# Designing an antibody against a RelE/ParE family toxin

A loop tryptophan with glutamates close on either side marks this site on a type II toxin-antitoxin system RelE/ParE family toxin from Actinomycetes. The binder is an antibody Fv. Every structure and binding effect described here is computed, not measured.

Target sequence: MTLNVRYHPEALAELRAGVAWYEDRGAGLGDRFEGAVDEVIDTVLEWPELGAIWPGWDSIPVVRSRRVAGFPYRLVYLVQPAELVVLALAHDKRLPGYWRERAGA

Starting design: VH: QVELVQSGAEVKKPGESLKISCKGSGYNSNDPGFGWVRQAPGKGLEWMGIIIPIDLKTRYSPSFQGQVTISADKSISTAYLQWSSLKASDTAMYYCARLSTVEFSIVFVYWGQGTLVTVSS VL: DIALTQPASVSGSPGQSITISCTGTSSDFGDNDDISWYQQHPGKAPKLMIYEVSKRPSGVSNRFSGSKSGNTASLTISGLQAEDEADYYCSSDISAPGRWVFGGGTKLTVL

Here is the predicted structure of the unmutated complex.
């Protein structure tokens, strides 16, 4: 059973900004970042329940996160019927939970 | 408080079937699942597999794939470990453990008391 | 598949510090921060001591610390006490979520 992946528009913007930022720091680093994000999404598509519940989250739907391996980012997501919604690619230095309003859209 | 209570010790003969249980309570129903861990006498811990009770999806260690069946009944918050034909080498302590969120990690925080299974001719 | 290698045993005297190593057979272990340590006293279930390489759950003494360098994770116990005598296991979900592996275990003896 495969969920369709949907990015919140601001999460997609965060992905694109991260790719550009890393590529500017070194040729090929943008591709590595994007590849790492793709890998964590593949993991979540297979095992959506194996993401840590966002600290203090007590609303439905449940918001979870997983680390993007090798980068200071977390994939923040929730699961709806037939789709995986990516709420954020949250950099570790951003205010925790800054994306919260995206879960209501 | 989270509690995992396992079924009692079993003494069996080779070739017999067995199903042992682990009943959980007090945990967050959104935490994803139960794991089973084997410890043969005098040996180390071996991860056997995990089950996610919501959709009954399982994942096994390669060493245990096809050797045991992990199942669950979410209506009574119980996970099971089952053999169709026991071998003497199945003699071991079997622990269940519950995955829980700790900050940004999912880890086996809560463990049952263990079920000793002895298989001897 | 990936194995985690630990020394079979270590020993120390009360008050000393000791370190238990956990080395992955794959370079992927070095990139994996989902590394836990468990303590097991005889006849008892394992107890989580360290998660995410170096974090302590509530109620675990700060005498226990964890680190990772390259493909080797380490558990350090400072100020050894008799009660620390136990078996210690590292664990990781190397390469795939929902699939954990334990190291072979290290018996700590406090002399």
């Amino acid at each position: 059973m495969t969920l369709n992946v949907r990015y919140h528009p601001e999460a997609l913007a965060e992905l694109r900004a991260g790719v550009a930022w890393y590529e500017d720091r070194g040729a090929g680093l943008g591709d590595r970042f994007e590849g790492a994000v793709d890998e964590v999404i593949d993991t979540v598509l297979e095992w959506p329940e194996l993401g840590a519940i966002w600290p203090g989250w007590d609303s439905i739907p449940v918001v979870r996160s997983r680390r993007v391996a090798g980068f200071p980012y977390r994939l923040v997501y929730l699961v709806q019927p037939a789709e995986l919604v990516v709420l954020a690619l949250a950099h570790d230095k951003r205010l925790p939970g800054y994306w919260r309003e995206r879960a209501g859209a | 408080q989270v509690e995992l209570v396992q079924s009692g010790a079993e003494v069996k003969k080779p070739g017999e079937s067995l199903k042992i249980s682990c009943k959980g309570s007090g945990y967050n129903s959104n935490d994803p699942g139960f794991g089973w861990v084997r410890q043969a006498p005098g040996k180390g811990l071996e991860w056997m597999g995990i089950i996610i009770p919501i959709d009954l999806k399982t994942r096994y260690s390669p060493s245990f794939q096809g050797q045991v069946t992990i199942s669950a009944d979410k209506s009574i918050s119980t996970a099971y470990l089952q053999w169709s034909s026991l071998k003497a080498s199945d003699t071991a302590m079997y622990y269940c453990a519950r995955l829980s969120t700790v900050e940004f990690s999912i880890v086996f925080v809560y463990w049952g008391q263990g079920t000793l299974v002895t298989v001897s001719s | 598949d990936i194995a985690l290698t630990q020394p079979a045993s270590v020993s120390g005297s009360p008050g000393q510090s000791i370190t238990i190593s956990c080395t992955g057979t794959s370079s992927d272990f070095g990139d994996n921060d989902d590394i836990s340590w468990y303590q097991q006293h005889p006849g008892k279930a394992p107890k989580l001591m360290i998660y995410e390489v170096s974090k302590r759950p509530s109620g675990v003494s700060n005498r226990f610390s964890g680190s990772k360098s390259g493909n080797t994770a380490s558990l350090t116990i400072s100020g050894l006490q008799a009660e620390d005598e136990a078996d210690y296991y590292c664990s990781s979900d190397i390469s795939a979520p929902g699939r954990w592996v334990f190291g072979g275990g290290t018996k700590l003896t406090v002399l």

Numbering runs sequentially along each chain. Initially, the heavy chain covers target Trp47 and Glu49 through Pro55, while light-chain carboxylates pair with target Arg67. Each candidate is built from and compared with the incumbent, the best design so far.

## Candidate 1

Q: What does heavy-chain K57P/F104I do?

A: Predicted affinity is far lower. Heavy-chain Lys57 hydrogen-bonds to the backbone of target Glu46, and heavy-chain Phe104 rests against target Trp54, Pro55 and Arg74. Removing the donor or the ring could hurt, but no reliable pose emerges.

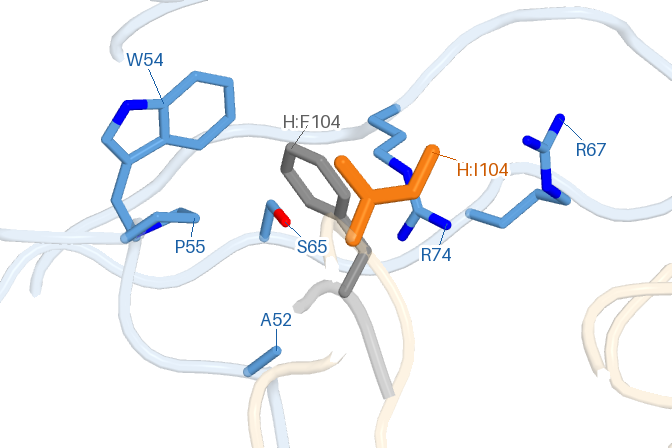
Heavy-chain F104I near target Trp54, Pro55 and Arg74, with the old side chain gray, the new orange and target residues blue. Throughout, dashed lines are the polar contacts of just the one model drawn; the description keeps to bonds found in a majority of the models.

## Candidate 2

Q: How does heavy-chain V109D fare with light-chain N32D?

A: The calculation strongly disfavors it. Heavy-chain Val109 has no lasting target contact, and light-chain Asn32 only grazes target Arg67. These contacts do not explain the result, and the new pose is uncertain.

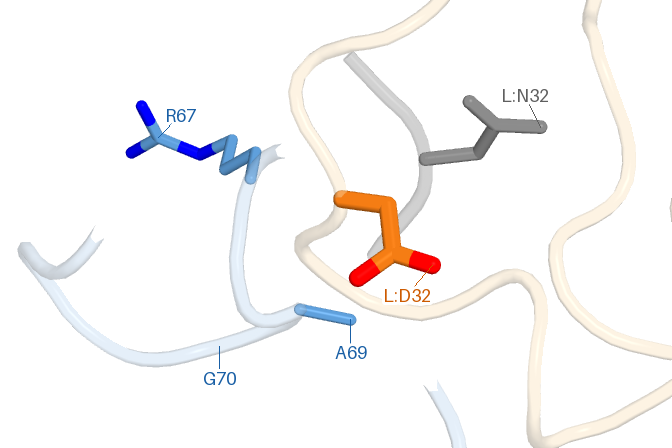
Light-chain N32D near target Arg67, Ala69 and Gly70.

## Candidate 3

Q: What follows from heavy-chain I52H/F104G with light-chain N32D/D34S?

A: A large predicted loss, with no dependable pose. Glycine removes the ring at heavy-chain 104, and polar histidine replaces an isoleucine lying against target Trp47 and Glu49. Lost packing is plausible, though no substitution is isolated.

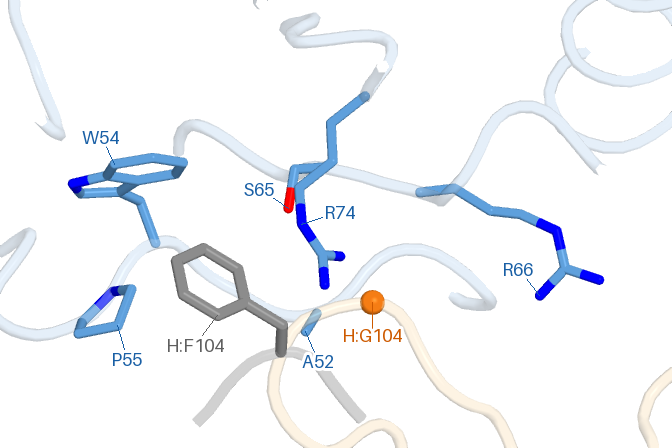
Heavy-chain F104G near target Trp54, Pro55 and Arg74.

## Candidate 4

Q: What about heavy-chain E103G/I106V?

A: Predicted affinity is higher, and this becomes the incumbent. Heavy-chain 103 stays peripheral, while heavy-chain Val106 keeps target Ala52 but gives up Leu50 and Gly51. The reduced packing does not explain the gain.

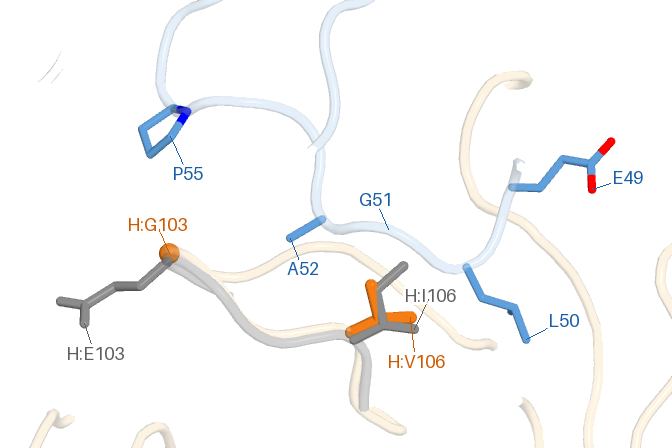
Heavy-chain E103G/I106V near target Leu50, Gly51, Ala52 and Pro55.

## Candidate 5

Q: How does heavy-chain K57R/F104D compare?

A: The modelled interaction gets weaker. Heavy-chain Arg57 adds a salt bridge to target Glu49, but heavy-chain Asp104 loses target Trp54 and Pro55. A small carboxylate probably suits those nonpolar rings poorly.

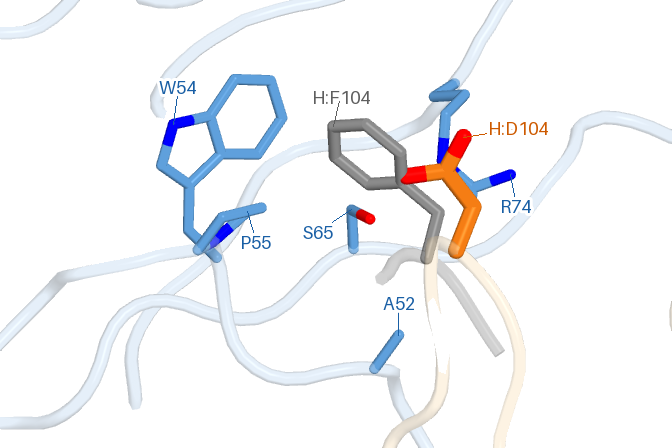
Heavy-chain F104D near target Trp54, Pro55 and Arg74.

## Candidate 6

Q: What happens with heavy-chain I52V/F104Y and light-chain G98A?

A: This is expected to be a stronger binder and is carried forward. Tyrosine preserves phenylalanine's contacts, and the smaller valine still meets target Trp47. Light-chain Ala98 brushes target Thr43, Leu50 and Arg66, while light-chain Ala96 gains target Glu39. The credit cannot be divided.

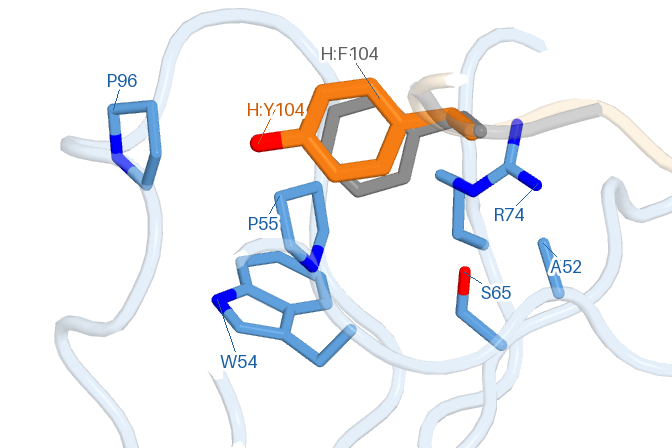
Heavy-chain F104Y near target Trp54, Pro55, Arg74 and Pro96.

## Candidate 7

Q: What does heavy-chain G103Y/S105F do?

A: Predicted affinity falls sharply. Both original residues only skim the target around Ala52. Aromatic side chains might crowd or reshape this binder loop, but there is no trustworthy pose to check.

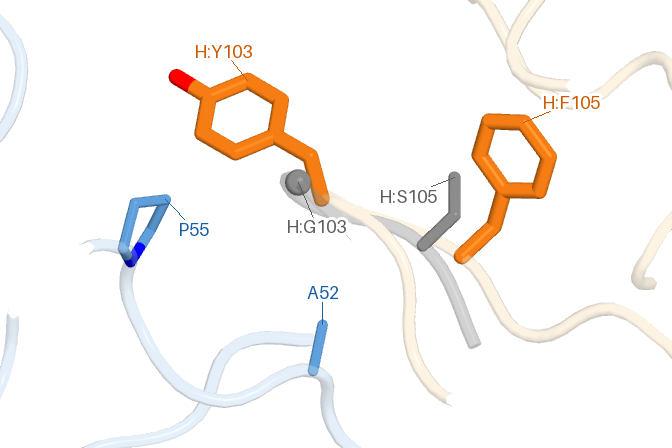
Heavy-chain G103Y/S105F near target Ala52 and Pro55.

## Candidate 8

Q: How does light-chain D28V/N32D/D33E/D93F fare?

A: The calculation disfavors it. In a shifted pose, light-chain Glu33 pairs with target Arg67 and Arg74. However, light-chain 32 loses the incumbent's backbone hydrogen bond to target Arg67 and its packing against Phe71 and Pro72. Light-chain Phe93 also trades a salt bridge with target Arg66 for packing.

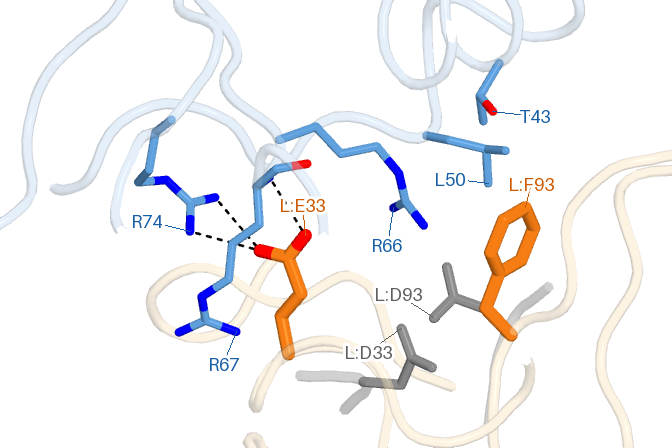
Light-chain D33E/D93F near target Arg66, Arg67 and Arg74, with the old binder laid onto the new pose.

## Candidate 9

Q: What comes of heavy-chain V106Y with light-chain D93Y?

A: A predicted loss. Both tyrosines reach target Leu50, but the binder shifts, losing hydrogen bonds to target Ile53 and Arg64 and the salt bridge to Arg66. The added bulk may displace it.

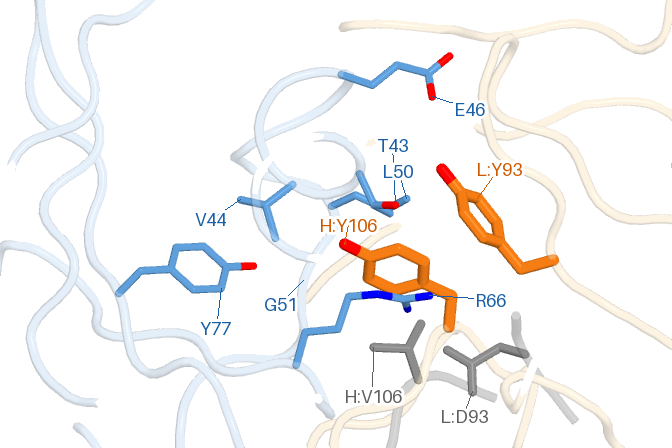
Heavy-chain V106Y and light-chain D93Y near target Thr43, Leu50 and Arg66.

## Candidate 10

Q: What about heavy-chain N30Q/T101V with light-chain D33N/D34E?

A: The modelled interaction gets much weaker. Valine resembles threonine in shape but lacks the hydroxyl that bonds to the backbone of target Ile53. Hydrogen bonds to target Arg64, Gly70 and Arg74 also disappear, so the cause may be shared.

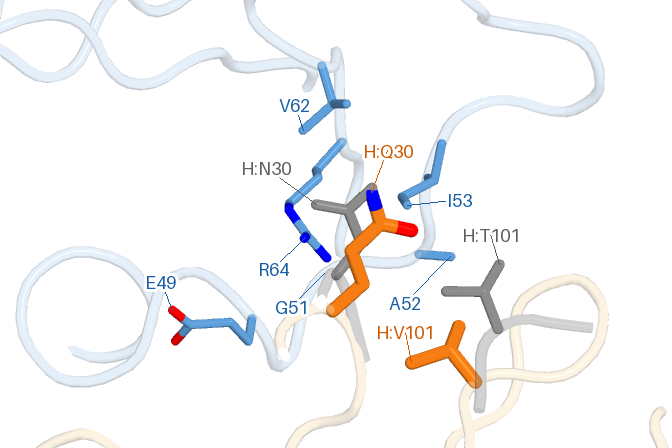
Heavy-chain N30Q/T101V near target Ala52, Ile53 and Arg64.

## Candidate 11

Q: How does heavy-chain G103M with light-chain D33L compare?

A: It is expected to be a far weaker binder. Methionine adds bulk without firm contact, and leucine loses the hydrogen bond to the backbone of target Gly70. Poorly buried hydrophobic side chains may be the cost.

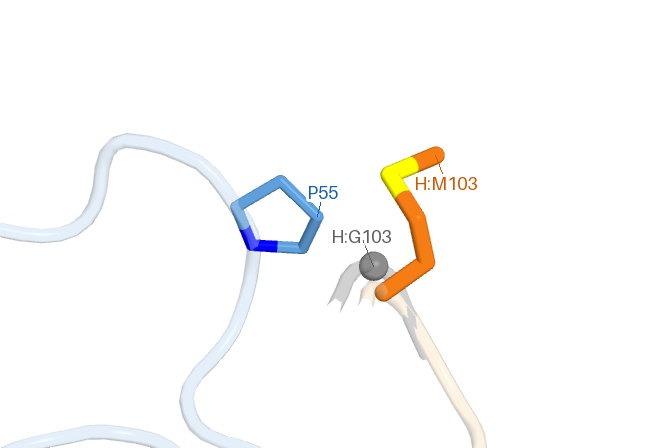
Heavy-chain G103M near target Pro55.

## Candidate 12

Q: What does heavy-chain T101L/S105N do?

A: It brings a large predicted loss, and the binder cannot be placed reliably. Leucine, like valine, offers no hydroxyl to target Ile53, although the asparagine may also contribute.

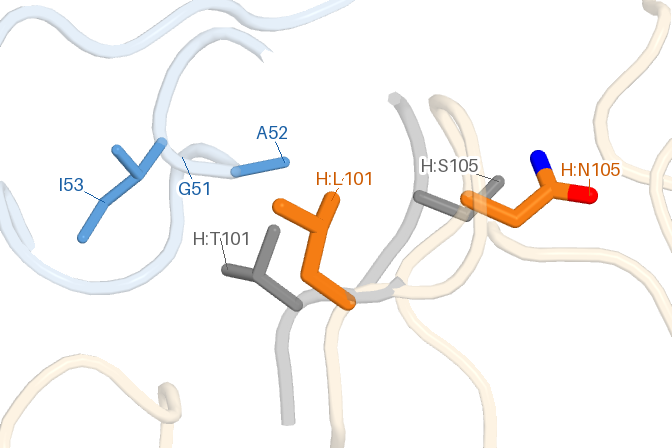
Heavy-chain T101L/S105N near target Gly51, Ala52 and Ile53.

## Candidate 13

Q: What follows from heavy-chain K57L/T58L/Y104F with light-chain D33N?

A: Predicted affinity is lower. Phenylalanine keeps tyrosine's contacts, but both leucines give up faint contact with target Trp47, and light-chain Asn33 loses the bond to target Gly70. No single cause stands out.

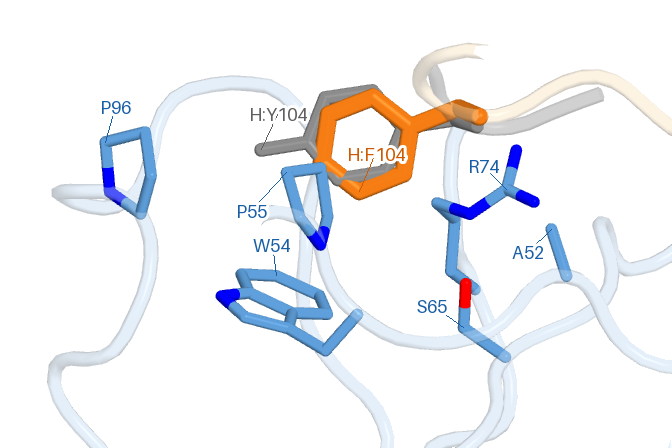
Heavy-chain Y104F near target Trp54, Pro55 and Arg74.

## Candidate 14

Q: How does heavy-chain G33V fare with light-chain D33E?

A: The calculation favors it, making it the incumbent. Valine approaches target Trp47, Glu49 and Leu50, and heavy-chain Lys57 gains a salt bridge to target Glu49. These changes may outweigh the light chain's lost bonds, from position 33 to target Gly70 and from Asp93 to target Arg66.

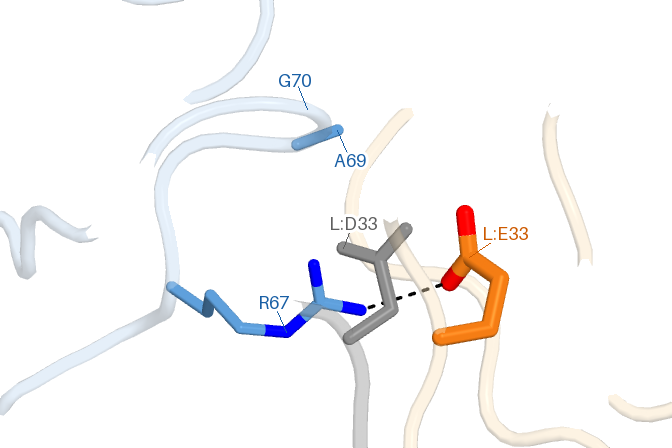
Light-chain D33E near target Arg67, Ala69 and Gly70.

## Candidate 15

Q: What happens with heavy-chain N30D/D31Y/I51F and light-chain S95D?

A: Predicted affinity is much lower. In the incumbent, light-chain Ser95 hydrogen-bonds with target Arg66 and Arg67, and heavy-chain Asn30 with target Arg64. Aspartates near arginines look reasonable, and without a credible pose the loss remains unexplained.

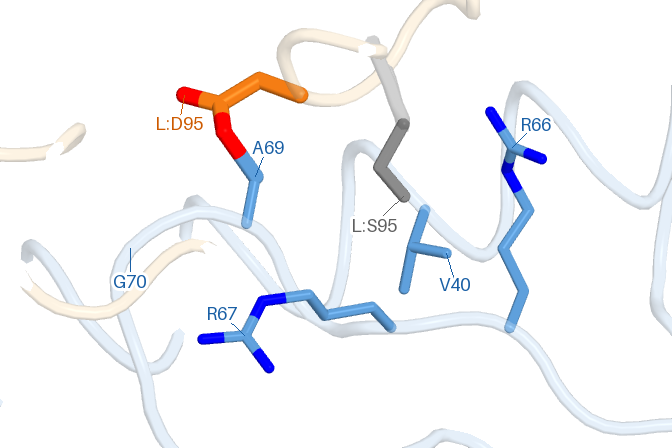
Light-chain S95D near target Arg66, Arg67 and Ala69.

## Candidate 16

Q: What about heavy-chain N30R/D55N/T101S with light-chain S95E?

A: A predicted gain, and all four substitutions stay. Heavy-chain Arg30 adds a hydrogen bond to the backbone of target Trp57. Heavy-chain Asn55 removes a negative charge beside target Glu49, and heavy-chain Ser101 retains the bond to target Ile53. Light-chain Glu95 exchanges serine's contacts for a salt bridge with target Arg66, a hydrogen bond to Thr43 and packing against Ala69. Better charge matching plausibly contributes.

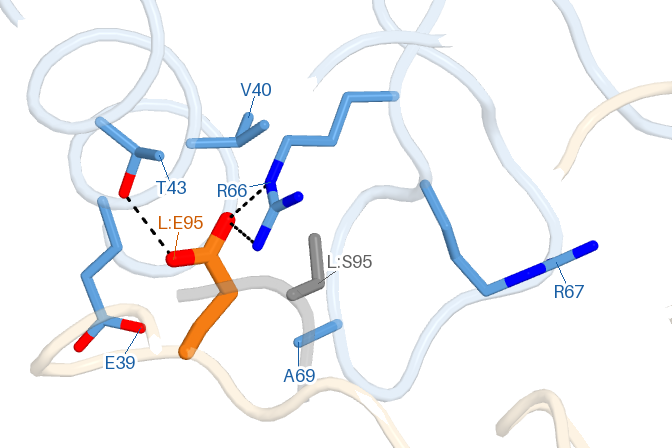
Light-chain S95E near target Thr43, Arg66 and Ala69.

## The resulting design

Candidate 16 is the best overall, with far higher predicted affinity than the start. It carries heavy-chain N30R/G33V/I52V/D55N/T101S/E103G/F104Y/I106V and light-chain D33E/S95E/G98A.

Final sequence: VH: QVELVQSGAEVKKPGESLKISCKGSGYNSRDPVFGWVRQAPGKGLEWMGIIVPINLKTRYSPSFQGQVTISADKSISTAYLQWSSLKASDTAMYYCARLSSVGYSVVFVYWGQGTLVTVSS VL: DIALTQPASVSGSPGQSITISCTGTSSDFGDNEDISWYQQHPGKAPKLMIYEVSKRPSGVSNRFSGSKSGNTASLTISGLQAEDEADYYCSSDIEAPARWVFGGGTKLTVL

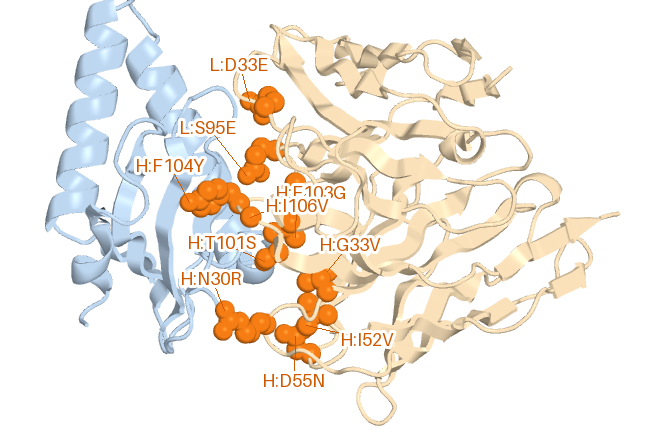
The final complex, with the target pale blue, the binder pale orange and side chains that differ from the start as orange spheres.

## What this target wants

Because the substitutions come in groups, these preferences are inferences. On the heavy chain, the predictions favor an aromatic ring at 104 against target Trp54, Pro55 and Arg74, and a small hydroxyl side chain at 101 for the backbone of target Ile53. Compact aliphatic residues at heavy-chain 33, 50 and 52 surround target Trp47. Basic residues at heavy-chain 57 and 59 pair with target Glu49 and Glu46, while heavy-chain Arg30 reaches target Trp57.

On the light chain, they favor Asn32 against target Gly70 through Pro72, an acidic residue at 33, and Asp93 and Glu95 facing target Arg66.

The predictions disfavor candidates that remove the ring at heavy-chain 104 or the hydroxyl at 101, place aspartate at light-chain 32, or put bulky hydrophobic side chains at heavy-chain 103. They also disfavor aromatic rings at heavy-chain 106 or light-chain 93, even when those rings find new packing.